# A minibinder on the strands of signal peptidase

An arginine stood out from the strands of our target, signal peptidase, offering a binder both a charged tip to pair with and a long stem to lean on. Around it lay small side chains, aromatic rings and scattered charges.

The target sequence was: MKTKIALGLVAAVVLTQAGCTTKIKSLPMPAAVQTQNGQDVALYFGNQTHAPVKQSYGNKEFAVRVLRKVESSPEANCSIALEKAVQELRDYARAQHANAVVDVRTRFQHNESASSTEFTCGASLNGSTLAVRGDVVMLETQ

The starting minibinder, 65 residues long, was: GSEFLRKLYEQLEDLFKDDPDLAFKLEELIEQGVSDEEAVKIMRGAMKERGLLEEFDKAVREVEA

The predicted pose of the binder on its target:
């Protein structure tokens, strides 16, 4: 019982040309990512001011790809990918008992942004992909 | 892209978390529509450079099963 039905769908796909490129986009940073509201791990983008570092746990970078769903745009998938990657960074920092990630940057391939108001994403009709990195640290508290 | 390559990406996702350039390479191959065989060959080389060949070969076997 190993019947695979490769109906005429394969024939239709054969006419599709390869060569679509993922477009590099700069998109507005979602409000949920910009705010520290309710978060135990603060994010500081690029050279944003923060308290002195007590301890460093090293730089960490996470890549996320969100596959296209019938009802979502590449741009919406970019925002979902960013929120997932940020959550991965926060989860990692929390596991280290860190309270912040500093010098946060967003990247797709060789295009990196240190902006706190826009983020970099690779957007295509098949999915959206990006990476987020930062220095996982314990900041002094006042 | 290929269902095989999408499943391969899913199998390798945990490794890709820590090496975004590997993730970006496979994304590129998927978007370009490279044949499964050629994509595996290219990715195998990239994984070998990172000392991840055993993990890669395991993932390929799991997707092929």

All structures and binding effects here were computed, and none was observed in an experiment.

At the start, the binder's first helix laid Tyr9 against that arginine, target Arg65, while its second helix brought Glu27 and Glu31 to pair with it. Each candidate carried one change and was compared with the parent, meaning the best design up to that point.

## The second helix and the loop beyond it

The first candidate changed binder glycine 33 to arginine, at a loop position with no lasting contact with the target. Should this change be adopted, the prediction ran, the target would be held more weakly.

No reliable bound arrangement emerged, so contacts could not explain the loss. Glycine allows backbone angles that other residues resist, and the loop may have needed that freedom. The parent was kept.

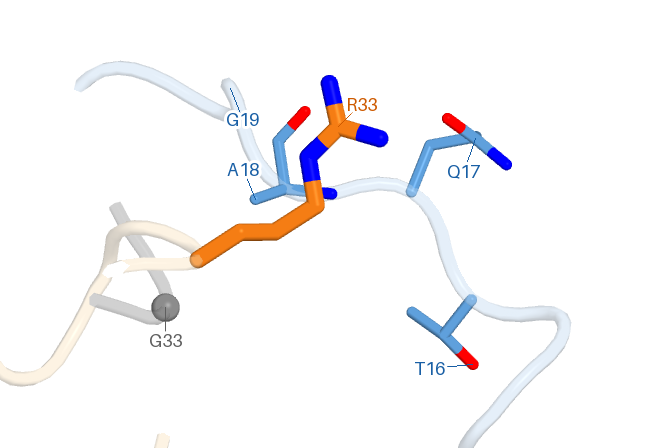
Glycine 33 to arginine, overlaid on the parent's pose, with the old residue gray, the new one orange, and target Thr16, Gln17, Ala18 and Gly19 blue. Dashes in these pictures mark polar contacts in a single prediction; the text follows the consensus of the predictions, so the two can differ.

Next came binder proline 20 to alanine, early in the second helix, where the proline rested against target Glu61, Ala63 and Ala131. As a result of the change, predicted affinity was gained, and this candidate became the parent.

Alanine kept only the contact with Glu61, while binder Phe24 now reached target Ala131. Removing the rigid ring perhaps let the helix settle more comfortably on the strands.

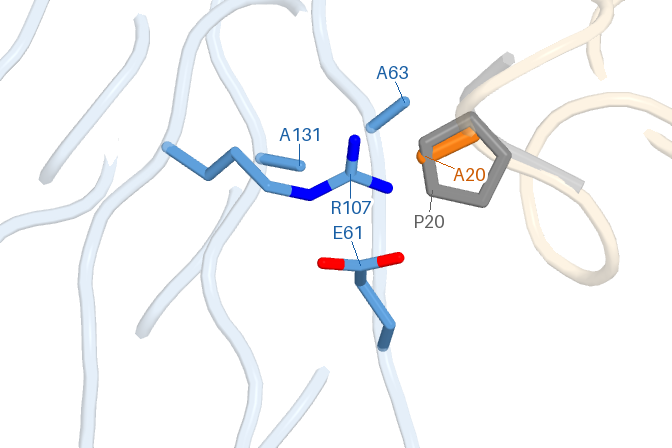
Proline 20 to alanine, beside target Glu61, Ala63, Arg107 and Ala131.

## Charged residues on both helices

In the first helix, binder lysine 17 was changed to glutamate. The lysine had lain against target Phe62 and formed a salt bridge with target Glu88. This variant's modelled engagement faded sharply, and lysine stayed.

The binder could not be placed with confidence. The likely trouble was that an attraction to Glu88 had become a repulsion between two acids.

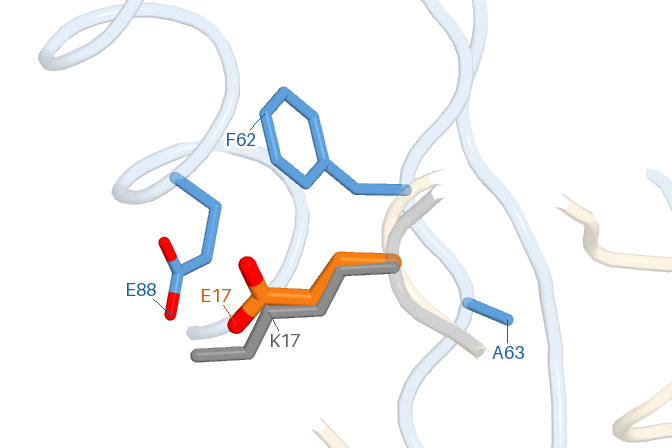
Lysine 17 to glutamate, overlaid on the parent's pose near target Phe62, Ala63 and Glu88.

We then scored binder glutamate 27 to asparagine. On the target, this glutamate had hydrogen-bonded to Thr22, paired with Arg65 and touched Phe108. The computed verdict was a large loss, so the parent stood.

No dependable complex was obtained. Asparagine, being shorter and uncharged, probably could not span the same partners.

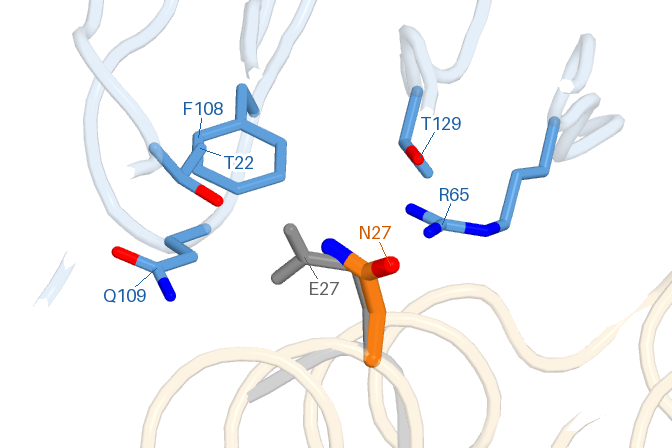
Glutamate 27 to asparagine, overlaid on the parent's pose near target Thr22, Arg65 and Phe108.

## The strand surface and its flanks

Another candidate changed binder alanine 23 to leucine, in the second helix, where the alanine only grazed target Ala63. With leucine adopted, the target was expected to be held far more tightly, and this became the parent.

Leucine nestled against target Ala63, Val64, Arg65 and Thr129, apparently filling space that a methyl group had left open. Binder Tyr9 gained a hydrogen bond to the backbone of target Arg65, and the backbones of binder Lys17 and target Ala63 formed another. Binder Glu27 settled against target Thr22 but gave up its salt bridge, and binder Phe24 lost touch with target Ala131.

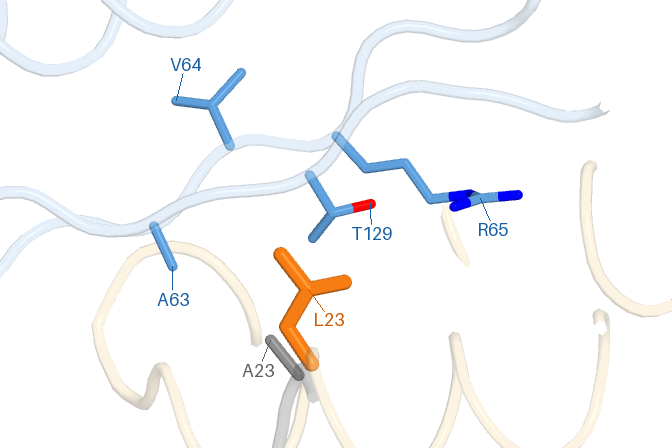
Alanine 23 to leucine, among target Ala63, Val64, Arg65 and Thr129.

Binder lysine 17 to glutamate was then tried on this new parent, where the lysine touched target Phe62 and Glu88, paired with the latter, and made its backbone bond to Ala63. As a result, much of the predicted affinity was lost, and the change was dropped.

Again the binder's position was uncertain. The leucine at 23 seemingly could not offset an acid facing Glu88.

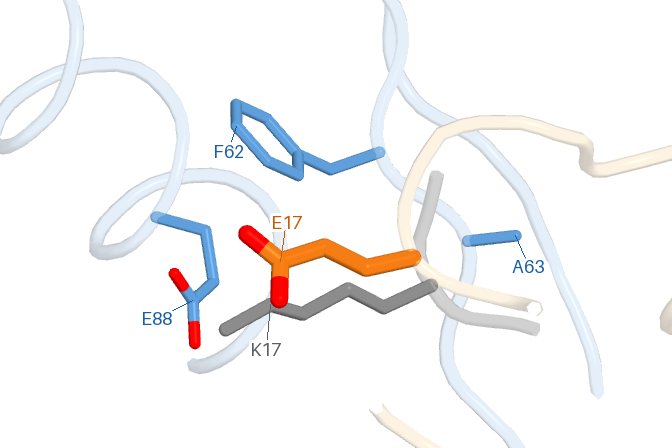
Lysine 17 to glutamate, overlaid on the parent's pose beside target Phe62, Ala63 and Glu88.

## Along the face of the second helix

Binder phenylalanine 24 was changed to aspartate. Its ring had covered two stretches of the target, touching Arg107, Phe108 and Gln109 on one and Thr129 and Leu130 on the other. The variant's predicted engagement fell steeply, and phenylalanine was retained.

There was no trustworthy structure to inspect, but a short, charged group would be expected to cover little of this patch and be costly to bury.

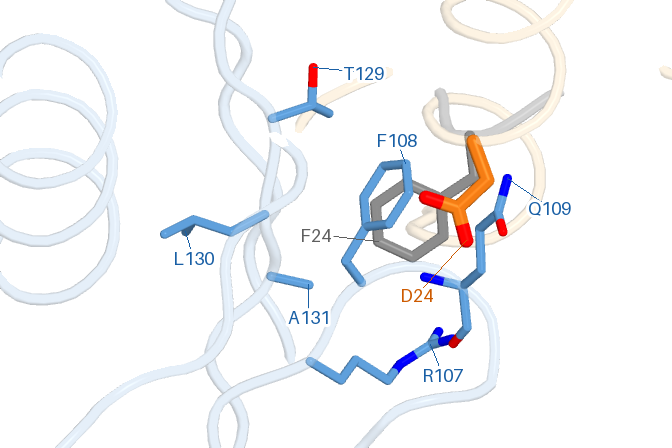
Phenylalanine 24 to aspartate, overlaid on the parent's pose against target Arg107 to Gln109 and Thr129 to Ala131.

Over that same patch, we scored binder phenylalanine 24 to leucine, exchanging the ring for a branched hydrocarbon. The predicted verdict was a heavy loss, and the parent was unchanged.

This candidate also lacked a convincing placement. Being hydrophobic was apparently insufficient, and leucine may have lacked the reach or shape to lie across both stretches.

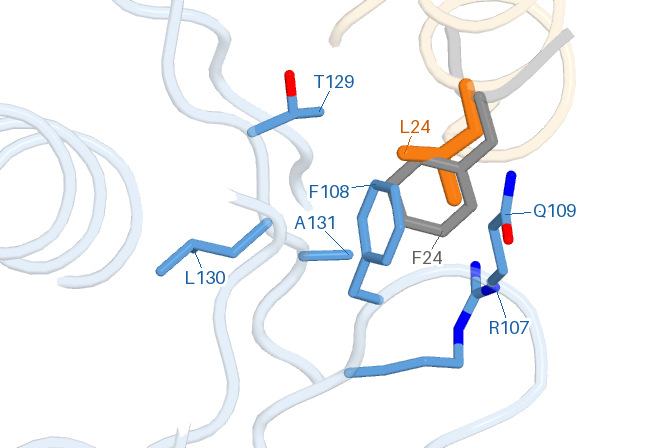
Phenylalanine 24 to leucine, with target Arg107, Phe108, Gln109, Thr129 and Leu130.

One helical turn along, binder glutamate 28, which had no consistent partner on the target, was changed to glutamine. Were this adopted, the target was predicted to be held about equally tightly, so the parent stayed.

Glutamine merely brushed target Gln109, suggesting that the position was too peripheral for its charge to matter much.

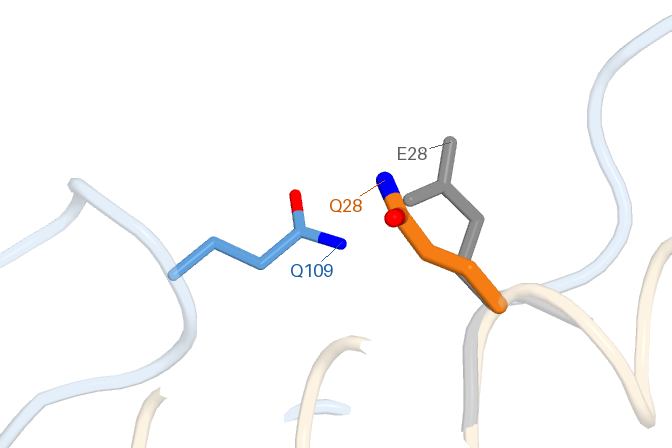
Glutamate 28 to glutamine, near target Gln109.

We returned to the ring spanning target Arg107 to Gln109, Thr129 and Leu130, with binder phenylalanine 24 to serine. The change cost a great deal of computed affinity and was not kept.

Serine hydrogen-bonded to target Gln109, but the ring's packing vanished, and binder Glu27 no longer rested on target Thr22. A small polar contact seemed a poor exchange for a broad covered surface.

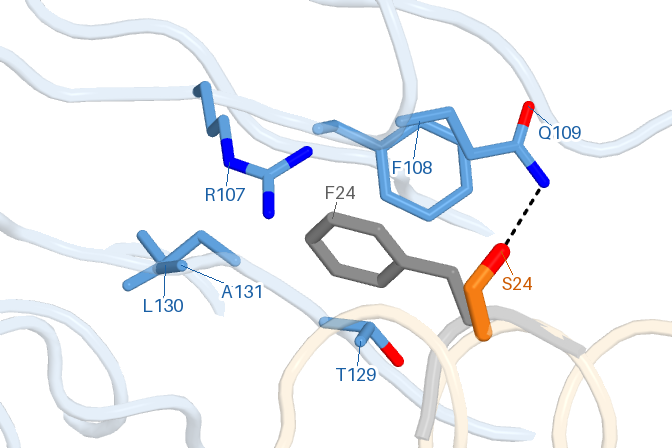
Phenylalanine 24 to serine, with target Gln109 and nearby Arg107, Phe108, Thr129 and Leu130.

Farther along, binder glutamate 31 was changed to arginine. The glutamate had paired with target Arg65 and hydrogen-bonded to target Ser124 and Asn126, also lying against the latter. Engagement in this variant was predicted to weaken greatly, and glutamate stayed.

Arginine lay against target Cys20 and Thr21 instead, and binder Glu27 lost its packing with target Thr22. Presumably it could neither accept the old hydrogen bonds nor sit comfortably near the positive Arg65.

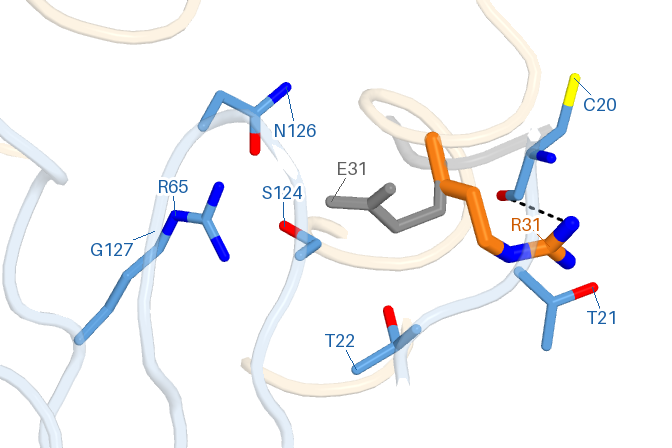
Glutamate 31 to arginine, with target Cys20, Thr21, Arg65, Ser124 and Asn126.

Binder leucine 23 to tryptophan was scored next, in the space lined by target Ala63, Val64, Arg65 and Thr129. The modelled verdict was a large loss, and leucine was kept.

No bound arrangement could be trusted. The double ring was probably too bulky for a space that suited leucine.

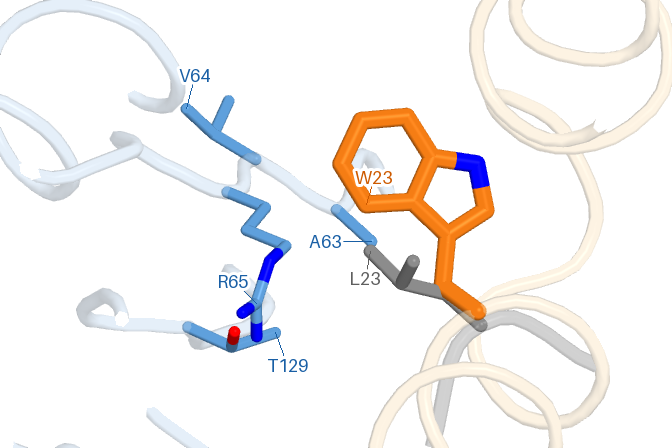
Leucine 23 to tryptophan, among target Ala63, Val64, Arg65 and Thr129.

Then came binder phenylalanine 24 to methionine, on the patch around target Phe108 and Leu130. Should methionine be adopted, the calculation said, the target would be held about as tightly as before. The parent kept its phenylalanine.

Methionine touched target Arg107, Phe108, Gln109, Leu130 and Ala131, and its backbone hydrogen-bonded to Gln109. Elsewhere, binder Tyr9 reached target Leu67, while binder Lys17 left target Phe62. A long, flexible chain could plausibly spread over this surface as branched leucine could not.

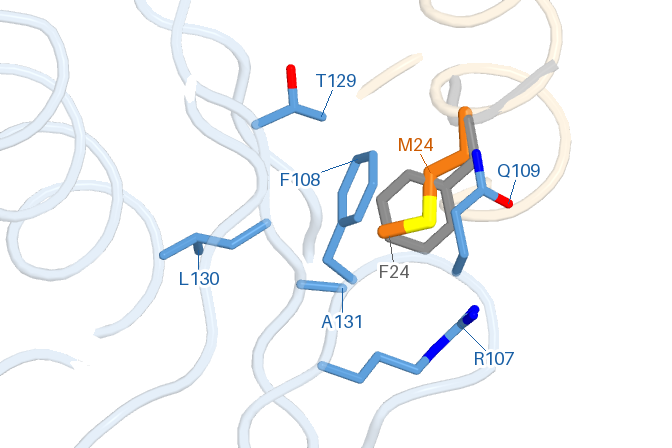
Phenylalanine 24 to methionine, across target Arg107 to Gln109 and Thr129 to Ala131.

## The face of the first helix

Binder lysine 17 to leucine put an uncharged side chain where the lysine had met target Phe62, Ala63 and Glu88. As a result, predicted affinity dropped a long way, and the parent stood.

The complex could not be modelled reliably. Since a neutral replacement had now fared badly alongside the acidic one, the lysine's reach and its salt bridge to Glu88 probably mattered in themselves.

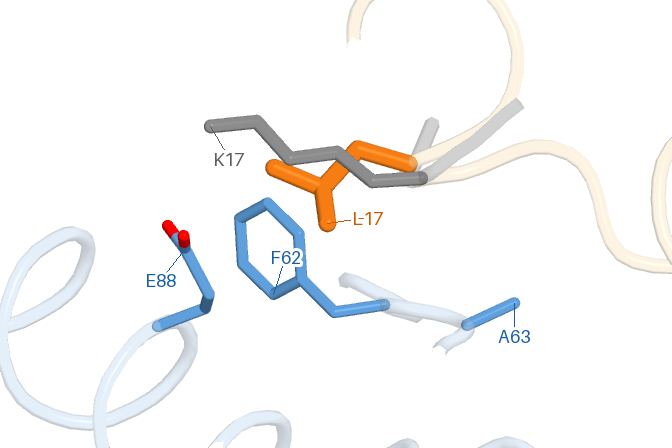
Lysine 17 to leucine, overlaid on the parent's pose by target Phe62, Ala63 and Glu88.

Earlier in that helix, binder arginine 6, which leaned on target Leu67, was changed to aspartate. The variant's predicted engagement intensified, and it became the parent.

Aspartate still touched Leu67, and binder Tyr9 joined it there, while binder Glu31 lost its salt bridge to target Arg65. These contacts did not clearly explain the gain. Possibly a negative charge better suited a region bearing target Arg65 and Lys69.

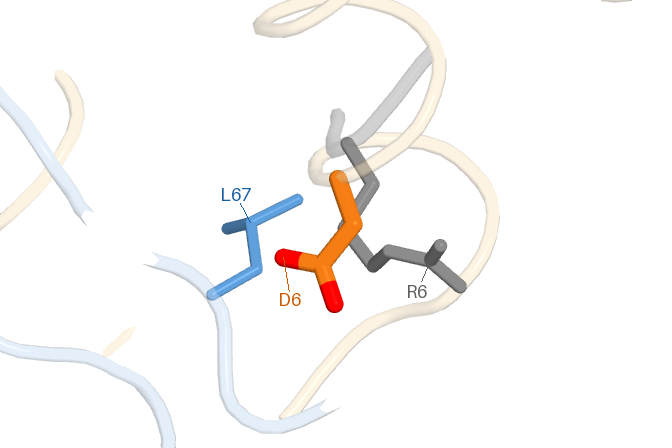
Arginine 6 to aspartate, beside target Leu67.

## The middle and ends of the second helix

We scored binder leucine 23 to phenylalanine, where the leucine sat against target Ala63, Val64, Arg65 and Thr129. The verdict was a large predicted loss, and leucine remained.

The ring touched the same residues, but binder Tyr9 and Glu10 both came away from target Leu67. The extra bulk may have propped the first helix off the target, consistent with the size limit that tryptophan had suggested.

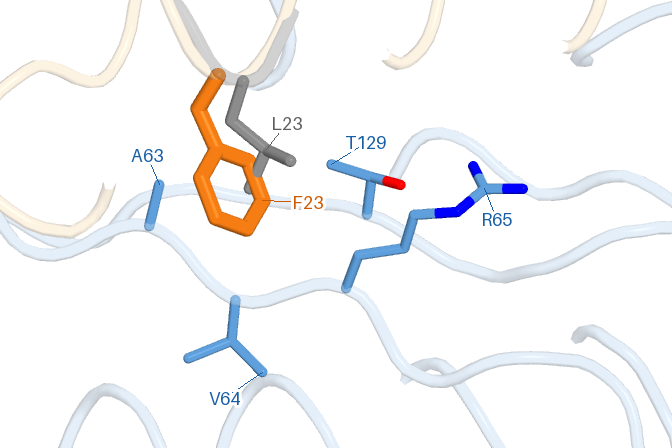
Leucine 23 to phenylalanine, among target Ala63, Val64, Arg65 and Thr129.

Binder glutamate 31 was changed to methionine. In this parent, the glutamate hydrogen-bonded to target Ser124 and Asn126 and rested on the latter. Were methionine adopted, the target was expected to be held more weakly, so glutamate stayed.

Methionine turned toward target Thr21 and Thr22. With the salt bridge already absent from the parent, the loss pointed to the value of the hydrogen bonds, which arginine had also forfeited.

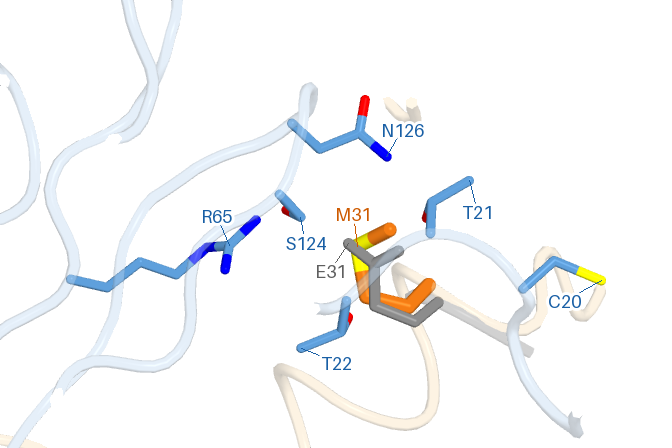
Glutamate 31 to methionine, with target Thr21, Thr22, Ser124 and Asn126.

Binder aspartate 21, which formed a salt bridge with target Arg107, was changed to asparagine. Predicted affinity was neither appreciably gained nor lost, and the parent was retained.

Asparagine hydrogen-bonded to the same arginine, so a neutral polar partner appeared sufficient.

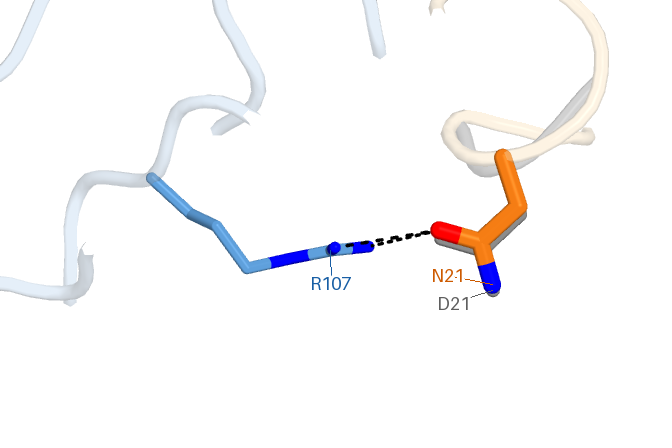
Aspartate 21 to asparagine, beside target Arg107.

## The whole interface

The best design carried three changes: arginine 6 to aspartate, proline 20 to alanine and alanine 23 to leucine. It was predicted to bind far better than the start, with a confidently modelled interface.

Its sequence was: GSEFLDKLYEQLEDLFKDDADLLFKLEELIEQGVSDEEAVKIMRGAMKERGLLEEFDKAVREVEA

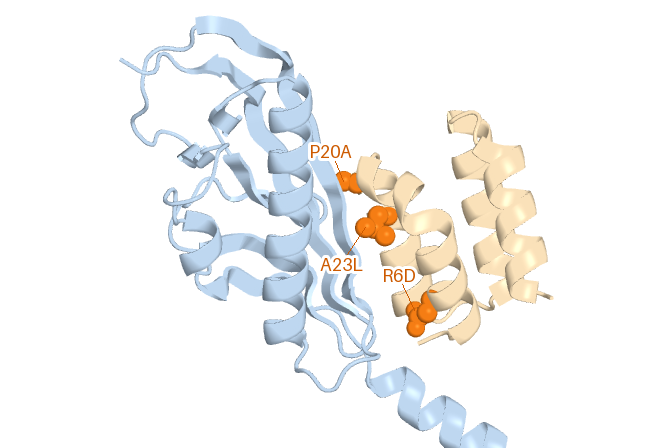
The whole final complex, with the target pale blue, the binder pale orange and the side chains that differ from the start as orange spheres.

What did this target want from a binder? The predictions favored a closely fitted hydrophobic centre on the second helix. Binder position 23 did best with leucine, against target Ala63 to Arg65 and Thr129, where alanine seemed too small and aromatic rings too large. Position 24 called for phenylalanine or methionine across the patch around target Phe108, while leucine, serine and aspartate were strongly disfavored.

Around that centre, the predictions favored binder Lys17 opposite target Glu88, binder Glu27 reaching target Thr22, and binder Glu31 bonding to target Ser124 and Asn126. They preferred alanine to proline at binder position 20 and aspartate to arginine at 6, and accepted either acid or amide at 21 and 28. They argued against replacing the binder's loop glycine with arginine, crowding position 23, removing the charge at 17 or 31, or trading Glu27 for a shorter neutral side chain.